# Pairing a minibinder with a strand of regucalcin

Binding alongside a β-strand poses two chemical problems at once. Backbone amides and carbonyls must line up well enough to trade water for each other, and the side chains projecting above and below them must suit their new neighbors. Here a 65-residue minibinder faces that task on regucalcin from Rothia, at a site mixing hydrophobic, hydroxyl-bearing and charged residues.

Target sequence: MSTNENLTSAEIIKRFNHFYDCWLDSITITYAKGTAVRLRFCAVDRNHVDGGWEKAATDDVWRYVTVTLEDISDYRVQGPFISICSGVHVLERDGKIGLDIEGDNDNPETFEDIAEADIYFIAESATWELGPLGVHCCEGT

Starting binder: MKIESVYIAEGAVLIFYEDGTIHILNTRTRRFEEITSPELVDLARRLLAGDPVRPEDILLALRRR

Predicted structure:
């Protein structure tokens, strides 16, 4: 059973180094009961590299990280999709969450700041799930 | 037809319709094409469910037909 239900966005962002130098594997948008989005990242789990930085070059410390954003009120997916990801910003305010992919604003303070990015989502909730360690996400997935 | 889901990845865009129809963007023709074979439908639905099936594997399977 999953042990991921207690993970906060702040903990995930810190644990996965703000998704710097990772892969955005896919974006799934589902419209059946309101709008929901699933983002799947493949990233290095910093909890497993504190004792040896050279391990980040192996598959042993990589894993899928998935966020499901529900009750989307605003979003944009613009431009060519390029899976190499250099950063994710998260803003939690007023019971809502904003997330951008590679937004230019390093410290977004409003949802308007989040919405400046080419790819962003504003949702009522986020649920994070972690896949197993040892995933070949950058070369053999 | 009403769209149920859209899956976006590098090299593939899949559109899933409420009636079960699935279209994939063919990067050679730049046109969306319907996926009809049961094998390809299964792969596309596993991808939508989050299984580790790469979009390139679906595109390669399409080229073999």
């Amino acid at each position: 059973m999953s042990t991921n239900e207690n993970l906060t966005s702040a903990e995930i962002i810190k644990r996965f180094n703000h998704f710097y130098d990772c892969w955005l594997d896919s974006i799934t948008i589902t419209y059946a009961k309101g709008t929901a989005v699933r983002l799947r990242f493949c990233a290095v789990d910093r909890n497993h590299v504190d004792g040896g930085w050279e391990k980040a070059a192996t598959d042993d410390v990589w894993r899928y990280v998935t966020v499901t954003l529900e009750d989307i009120s605003d979003y944009r997916v613009q431009g060519p999709f390029i899976s190499i990801c250099s950063g994710v910003h998260v803003l939690e305010r007023d019971g809502k969450i904003g997330l951008d992919i590679e937004g230019d604003n390093d410290n977004p303070e409003t949802f308007e700041d989040i919405a400046e990015a080419d790819i962003y989502f504003i949702a009522e909730s986020a649920t994070w799930e972690l896949g197993p360690l040892g995933v070949h996400c950058c070369e053999g997935t | 037809m009403k769209i149920e889901s859209v899956y976006i990845a590098e090299g593939a865009v899949l559109i899933f319709y409420e009636d079960g129809t699935i279209h994939i963007l063919n990067t050679r023709t730049r046109r969306f094409e319907e996926i009809t074979s049961p094998e390809l439908v299964d792969l596309a639905r596993r991808l939508l469910a989050g299984d580790p099936v790469r979009p390139e594997d679906i595109l390669l399977a399409l080229r073999r037909r």

In the binder's first strand, Glu4, Val6 and Ile8 make backbone hydrogen bonds with target Tyr31, Ile29 and Ile27, respectively. All structures and outcomes here come from computer prediction, not laboratory measurement.

Each mutant is built on and compared with the template, the best design so far. Residues belong to the binder unless identified as the target's.

## Tyr7 to Val and Gly11 to Thr

Replacing Tyr7 with Val and Gly11 with Thr makes the modelled interaction stronger. In the first strand, Tyr7 rests against target Ser26, whereas valine only grazes target Ile27 and Thr28. Loop position 11 has no consistent contact either way, and Glu10 loses a hydrogen bond to the backbone of target Ser83.

The contacts don't explain the gain, though valine's preference for strands may help. This mutant becomes the template.

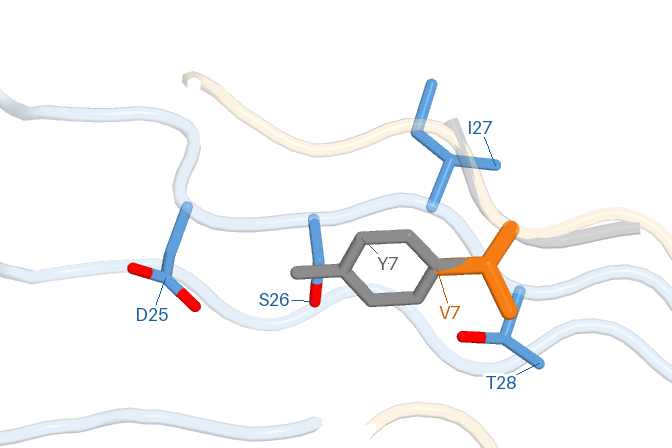
Tyr7 to Val beside target Ser26, Ile27 and Thr28, with the old side chain gray, the new one orange and target residues blue. These views use one predicted model apiece and draw its polar contacts as dashes; only those that persist from model to model count as bonds in the text.

## Glu4 to Arg and Ser5 to Ala

With Glu4 changed to Arg and Ser5 to Ala, the mutant ranks far lower. In the template, Glu4 pairs with target Tyr31 and Ser5 lightly touches the same strand; the mutant cannot be placed reliably. Either the charge reversal or the lost hydroxyl could be responsible.

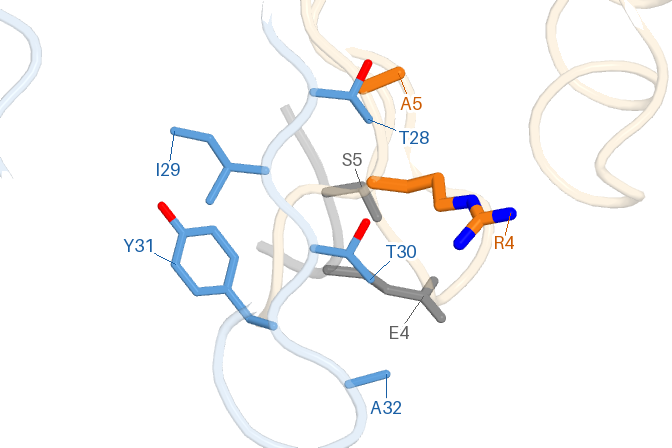
Glu4 to Arg and Ser5 to Ala, overlaid on the template's pose near target Thr30 and Tyr31.

## Glu4 to His and Gly50 to Tyr

The calculation disfavors Glu4 to His combined with Gly50 to Tyr. Histidine keeps the backbone bond to target Tyr31. Where the loop glycine only skims target Arg38 and Arg40, tyrosine lies against both and hydrogen-bonds to target Thr28 and the Arg38 backbone. However, Leu48 loses its backbone bond to target Arg38, so the added contacts may come at a price.

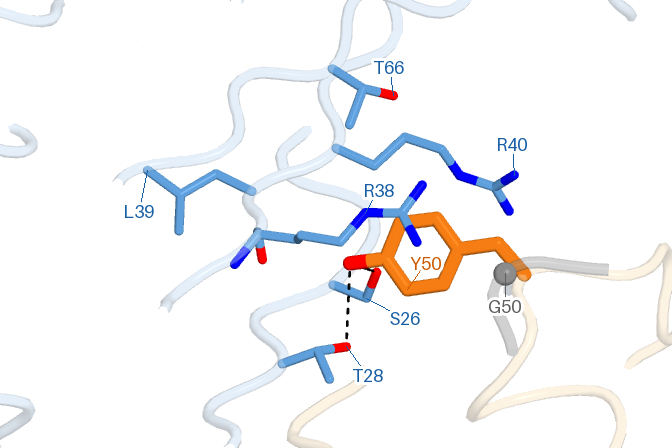
Gly50 to Tyr near target Thr28, Arg38 and Arg40.

## Ile8 to Leu and Leu48 to Val

Changing Ile8 to Leu and Leu48 to Val greatly weakens the modelled interaction. Both positions keep their backbone bonds, the strand residue to target Ile27 and the helix residue to target Arg38. Leu8, though, settles against target Ile27 and Val77 instead of Phe81. Moving the side chain's branch point may spoil the fit, or the smaller Val48 may contribute.

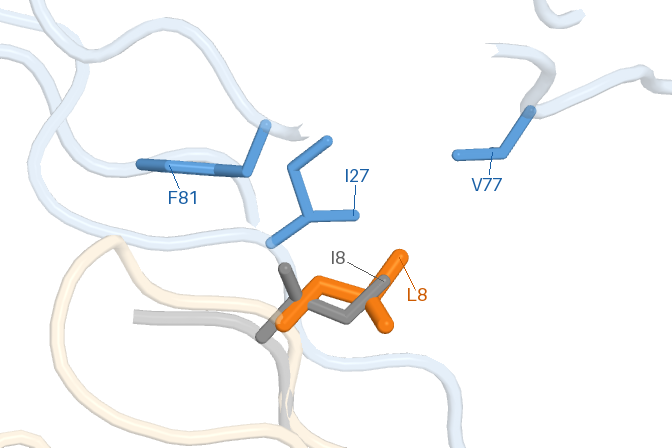
Ile8 to Leu among target Ile27, Val77 and Phe81.

## Glu4 to Leu and Ile8 to Tyr

The mutant carrying Glu4 to Leu and Ile8 to Tyr ranks far below the template. The original residues hold opposite ends of the strand pairing, at target Tyr31 and Ile27, and no dependable arrangement emerges without them. Tyrosine may be too bulky beside target Phe81, although its effect is not isolated.

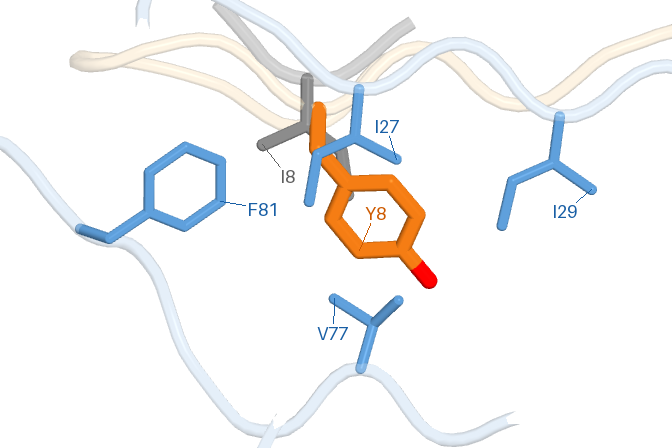
Ile8 to Tyr with target Ile27, Ile29, Val77 and Phe81.

## Ser5 to Lys and Leu47 to Gly

Together, Ser5 to Lys and Leu47 to Gly are strongly disfavored by the calculation. Ser5 only brushes the target strand, and Leu47 scarcely reaches target Arg38, yet the mutant's placement becomes uncertain. Glycine could loosen the binder's first helix, while lysine could crowd the paired strands.

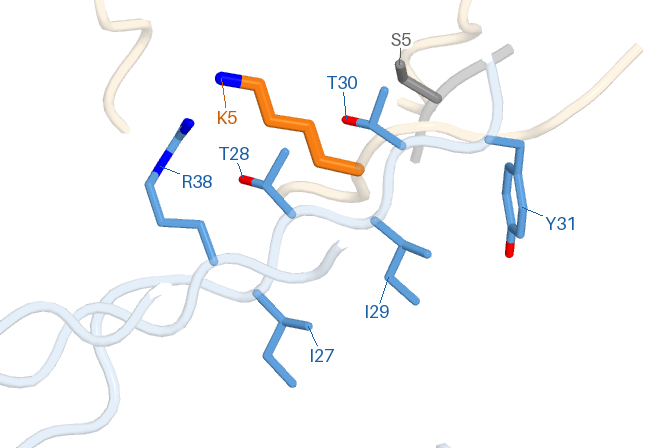
Ser5 to Lys, superimposed on the template's pose near target Ile29, Thr30 and Tyr31.

## Ile3 to Val and Ser5 to Arg

The modelled interaction gets much weaker when Ile3 becomes Val and Ser5 becomes Arg. Just before the first strand, valine preserves isoleucine's contact with target Tyr31. Arginine turns serine's light touch into packing and a hydrogen bond with target Thr30. These contacts leave the drop unexplained, though both mutants with a long, positive residue at position 5 fare poorly.

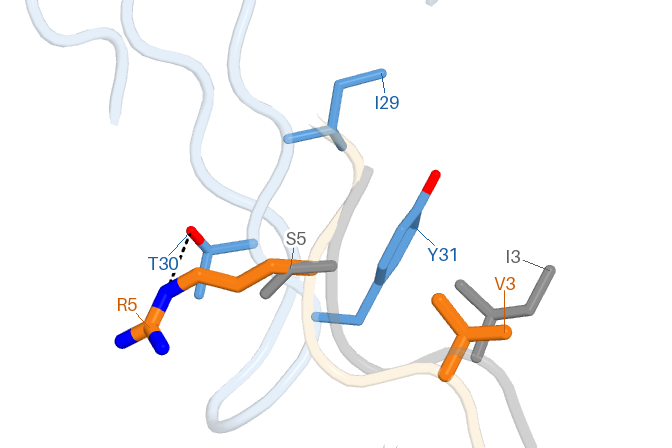
Ser5 to Arg and Ile3 to Val alongside target Ile29, Thr30 and Tyr31.

## Glu4 to Leu and Val6 to Thr

Replacing Glu4 with Leu and Val6 with Thr sends the design far down the ranking. Backbone pairing with target Tyr31 and Ile29 gives way to an unreliable prediction of the complex. Threonine resembles valine in shape, but its hydroxyl may be unwelcome beside the target's hydrophobic Ile29. Losing Glu4 could matter as much.

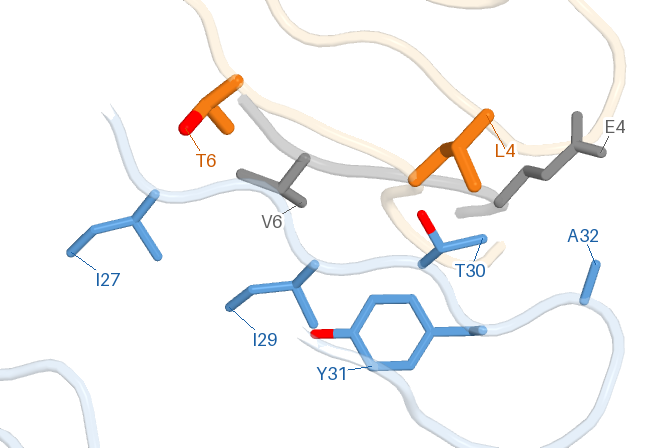
Val6 to Thr and Glu4 to Leu, overlaid on the template's pose beside target Ile29 and Tyr31.

## Ile8 to Leu and Ala9 to Val

Ile8 to Leu, now paired with Ala9 to Val, ranks lower than the template. Leucine keeps the backbone bond to target Ile27 and the contact with Phe81, and adds packing against that isoleucine. In the loop, valine touches target Ser26 as alanine does. Retaining target Phe81 might explain why this drop is milder than the earlier Leu8 mutant's, but the accompanying replacements also differ.

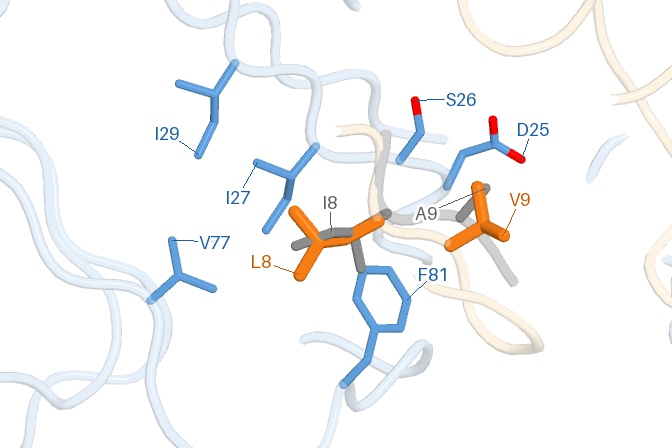
Ile8 to Leu and Ala9 to Val near target Ser26, Ile27 and Phe81.

## Glu4 to Arg and Ile8 to Glu

The calculation heavily disfavors Glu4 to Arg with Ile8 to Glu. The template pairs these positions with target Tyr31 and Ile27, but the mutant finds no convincing position. Burying a carboxylate beside target Phe81 is probably costly, although Arg4 also appears in an earlier mutant with the same problem.

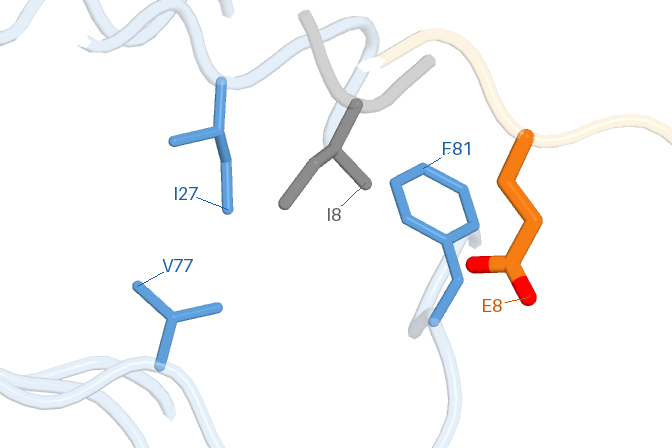
Ile8 to Glu, superimposed on the template's pose among target Ile27, Val77 and Phe81.

## Leu25 to Tyr and Glu56 to Ser

Changing Leu25 to Tyr and Glu56 to Ser makes the modelled interaction much stronger. Position 25, in the third strand, has no lasting target contact before or after. Glu56, in the second helix, has none either, but serine hydrogen-bonds to target Glu139 through both backbone and side chain. The backbones of Asp51 and Val53 also gain bonds to target Arg40.

Removing a negative charge plausibly lets this region approach target Glu139, though Tyr25 may help indirectly. Both replacements join the template.

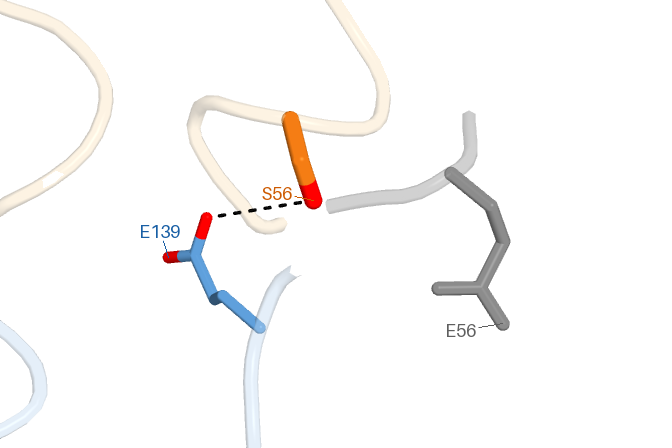
Glu56 to Ser beside target Glu139, with the Glu56 binder overlaid on the mutant's pose.

## Glu4 to Thr and Val7 to Phe

With Glu4 changed to Thr and Val7 to Phe, the design ranks far lower. Threonine still pairs with target Tyr31, but phenylalanine meets target Ser26, whereas this template's valine rests on target Thr28.

The binder shifts, breaking hydrogen bonds from Ser5, Leu48 and Asp51 to target Thr30, Arg38 and Arg40, respectively. New contacts from Pro55 and Ser56 to target Arg40 apparently cannot compensate.

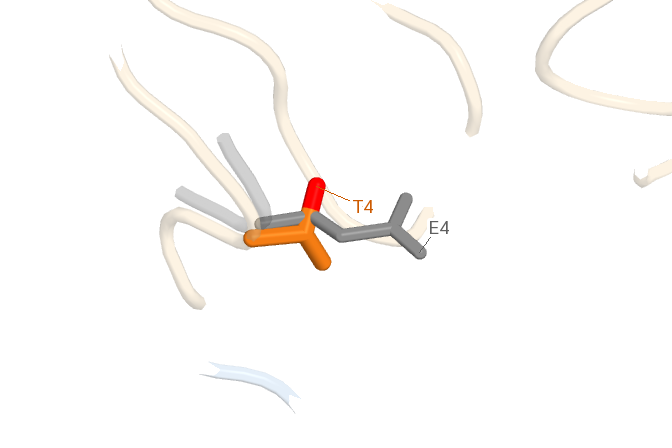
Glu4 to Thr, with no target residue near enough to draw.

## Glu10 to Gln and Val53 to Tyr

The loop replacements Glu10 to Gln and Val53 to Tyr sharply weaken the modelled interaction. Glutamine stays against target Phe81 but hydrogen-bonds to target Asp25 instead of Ser83. Tyrosine also engages target Asp25, giving up valine's backbone bond to target Arg40, while Gly50 gains one to that arginine. The original partners seem to suit these loops better.

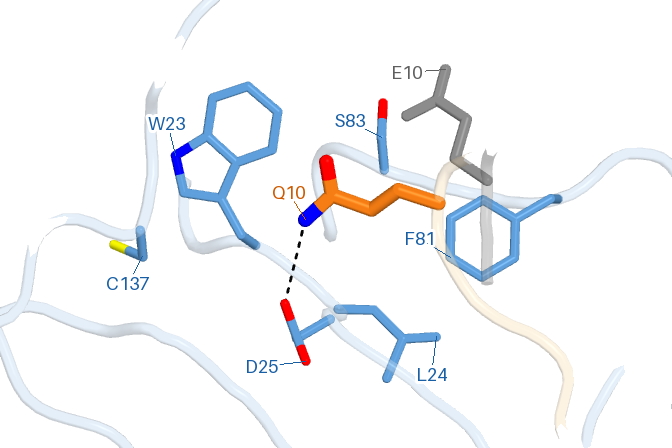
Glu10 to Gln near target Asp25, Phe81 and Ser83.

## Glu10 to Asp and Pro55 to Gln

Combining Glu10 to Asp with Pro55 to Gln lowers the ranking. Aspartate keeps the charge and the packing against target Phe81 and Ser83, but loses the hydrogen bond to that serine, perhaps because it is one carbon shorter. In the second helix, glutamine loses proline's faint contact with target Glu139 and may add unhelpful flexibility.

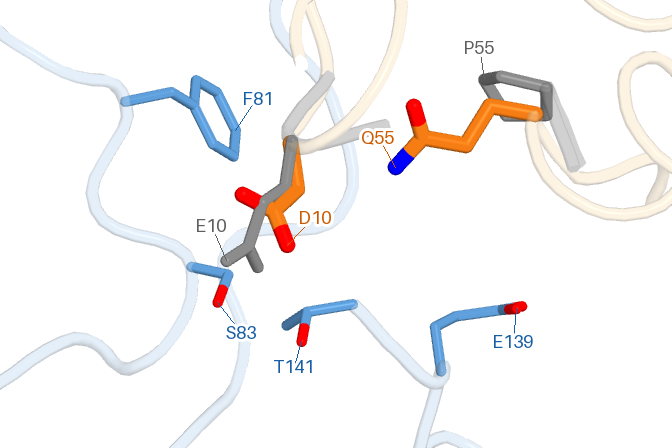
Glu10 to Asp and Pro55 to Gln with target Phe81, Ser83 and Glu139.

## Val6 to Leu and Ile8 to Ala

Val6 to Leu plus Ile8 to Ala is strongly disfavored by the calculation. Both backbone bonds survive, and leucine adds packing against target Ile29, but alanine no longer reaches target Phe81. This suggests that strand pairing needs well-fitted hydrophobic side chains to support it.

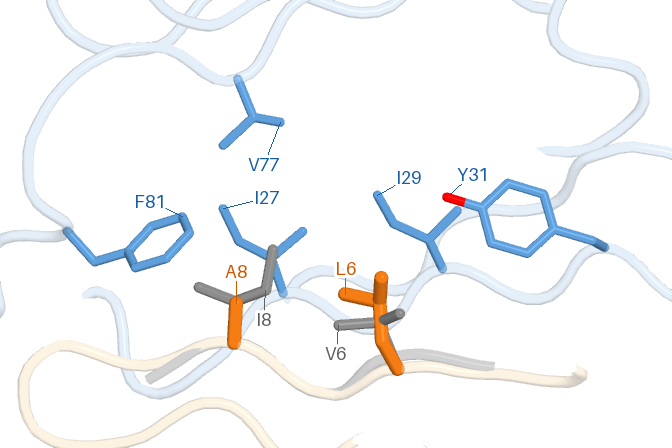
Ile8 to Ala and Val6 to Leu near target Ile27, Ile29 and Phe81.

## Glu4 to Tyr and Val7 to Ile

Replacing Glu4 with Tyr and Val7 with Ile leaves the modelled interaction much weaker. Their respective contacts with target Tyr31 and Thr28 persist, yet the binder moves. Ser5, Leu48 and Asp51 again lose their bonds to target Thr30, Arg38 and Arg40. Those losses seem to outweigh new contacts, including Ser5 with the backbone of target Ile29 and Ile8 with target Val77.

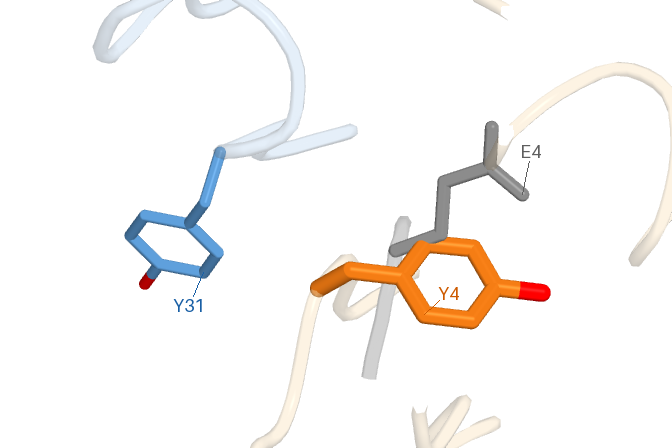
Glu4 to Tyr beside target Tyr31.

## What this target wants from a binder

The best design carries Tyr7 to Val, Gly11 to Thr, Leu25 to Tyr and Glu56 to Ser. It ranks far above the start, and its interface is predicted with confidence.

Final binder: MKIESVVIAETAVLIFYEDGTIHIYNTRTRRFEEITSPELVDLARRLLAGDPVRPSDILLALRRR

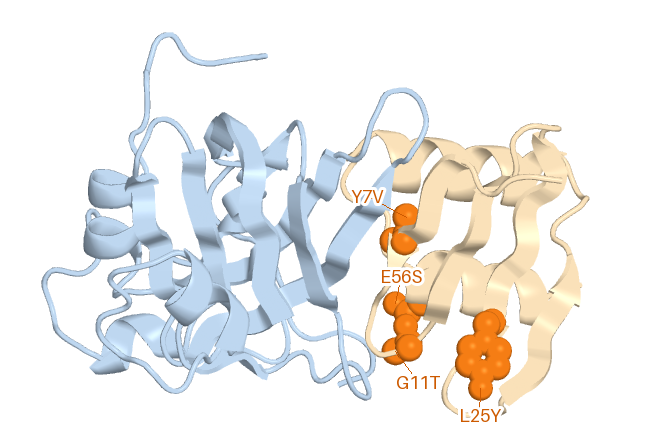
The final complex, with the target pale blue, the binder pale orange and side chains that differ from the start as orange spheres.

The predictions favor a strand whose positions 4, 6 and 8 pair with target Tyr31, Ile29 and Ile27. Its preferred side chains are mostly compact: Ser5 bonding to target Thr30, a nonpolar Val6, Val7 against target Thr28, and a β-branched Ile8 reaching target Phe81. On either side, Ile3 rests on target Tyr31, and Glu10 has the length to bond with target Ser83. Every mutant that replaces Glu4 ranks lower, although its backbone contact does not explain why.

Beyond the strand, the calculation favors backbone bonds from Leu47 and Leu48 to target Arg38, and from Asp51 and Val53 to target Arg40. Arg54 bonds to the backbone of target His136, while a small, neutral hydrogen-bond donor at position 56 suits target Glu139.

Because the replacements come in pairs, individual preferences remain inferences. With that caution, the predictions argue against long positive residues at position 5, polarity at 6, extra bulk at 6 or 7, departures from isoleucine at 8 or glutamate at 10, and aromatic rings at 50 or 53. They favor new contacts that leave the strand's packing and the bonds to the target's arginines intact.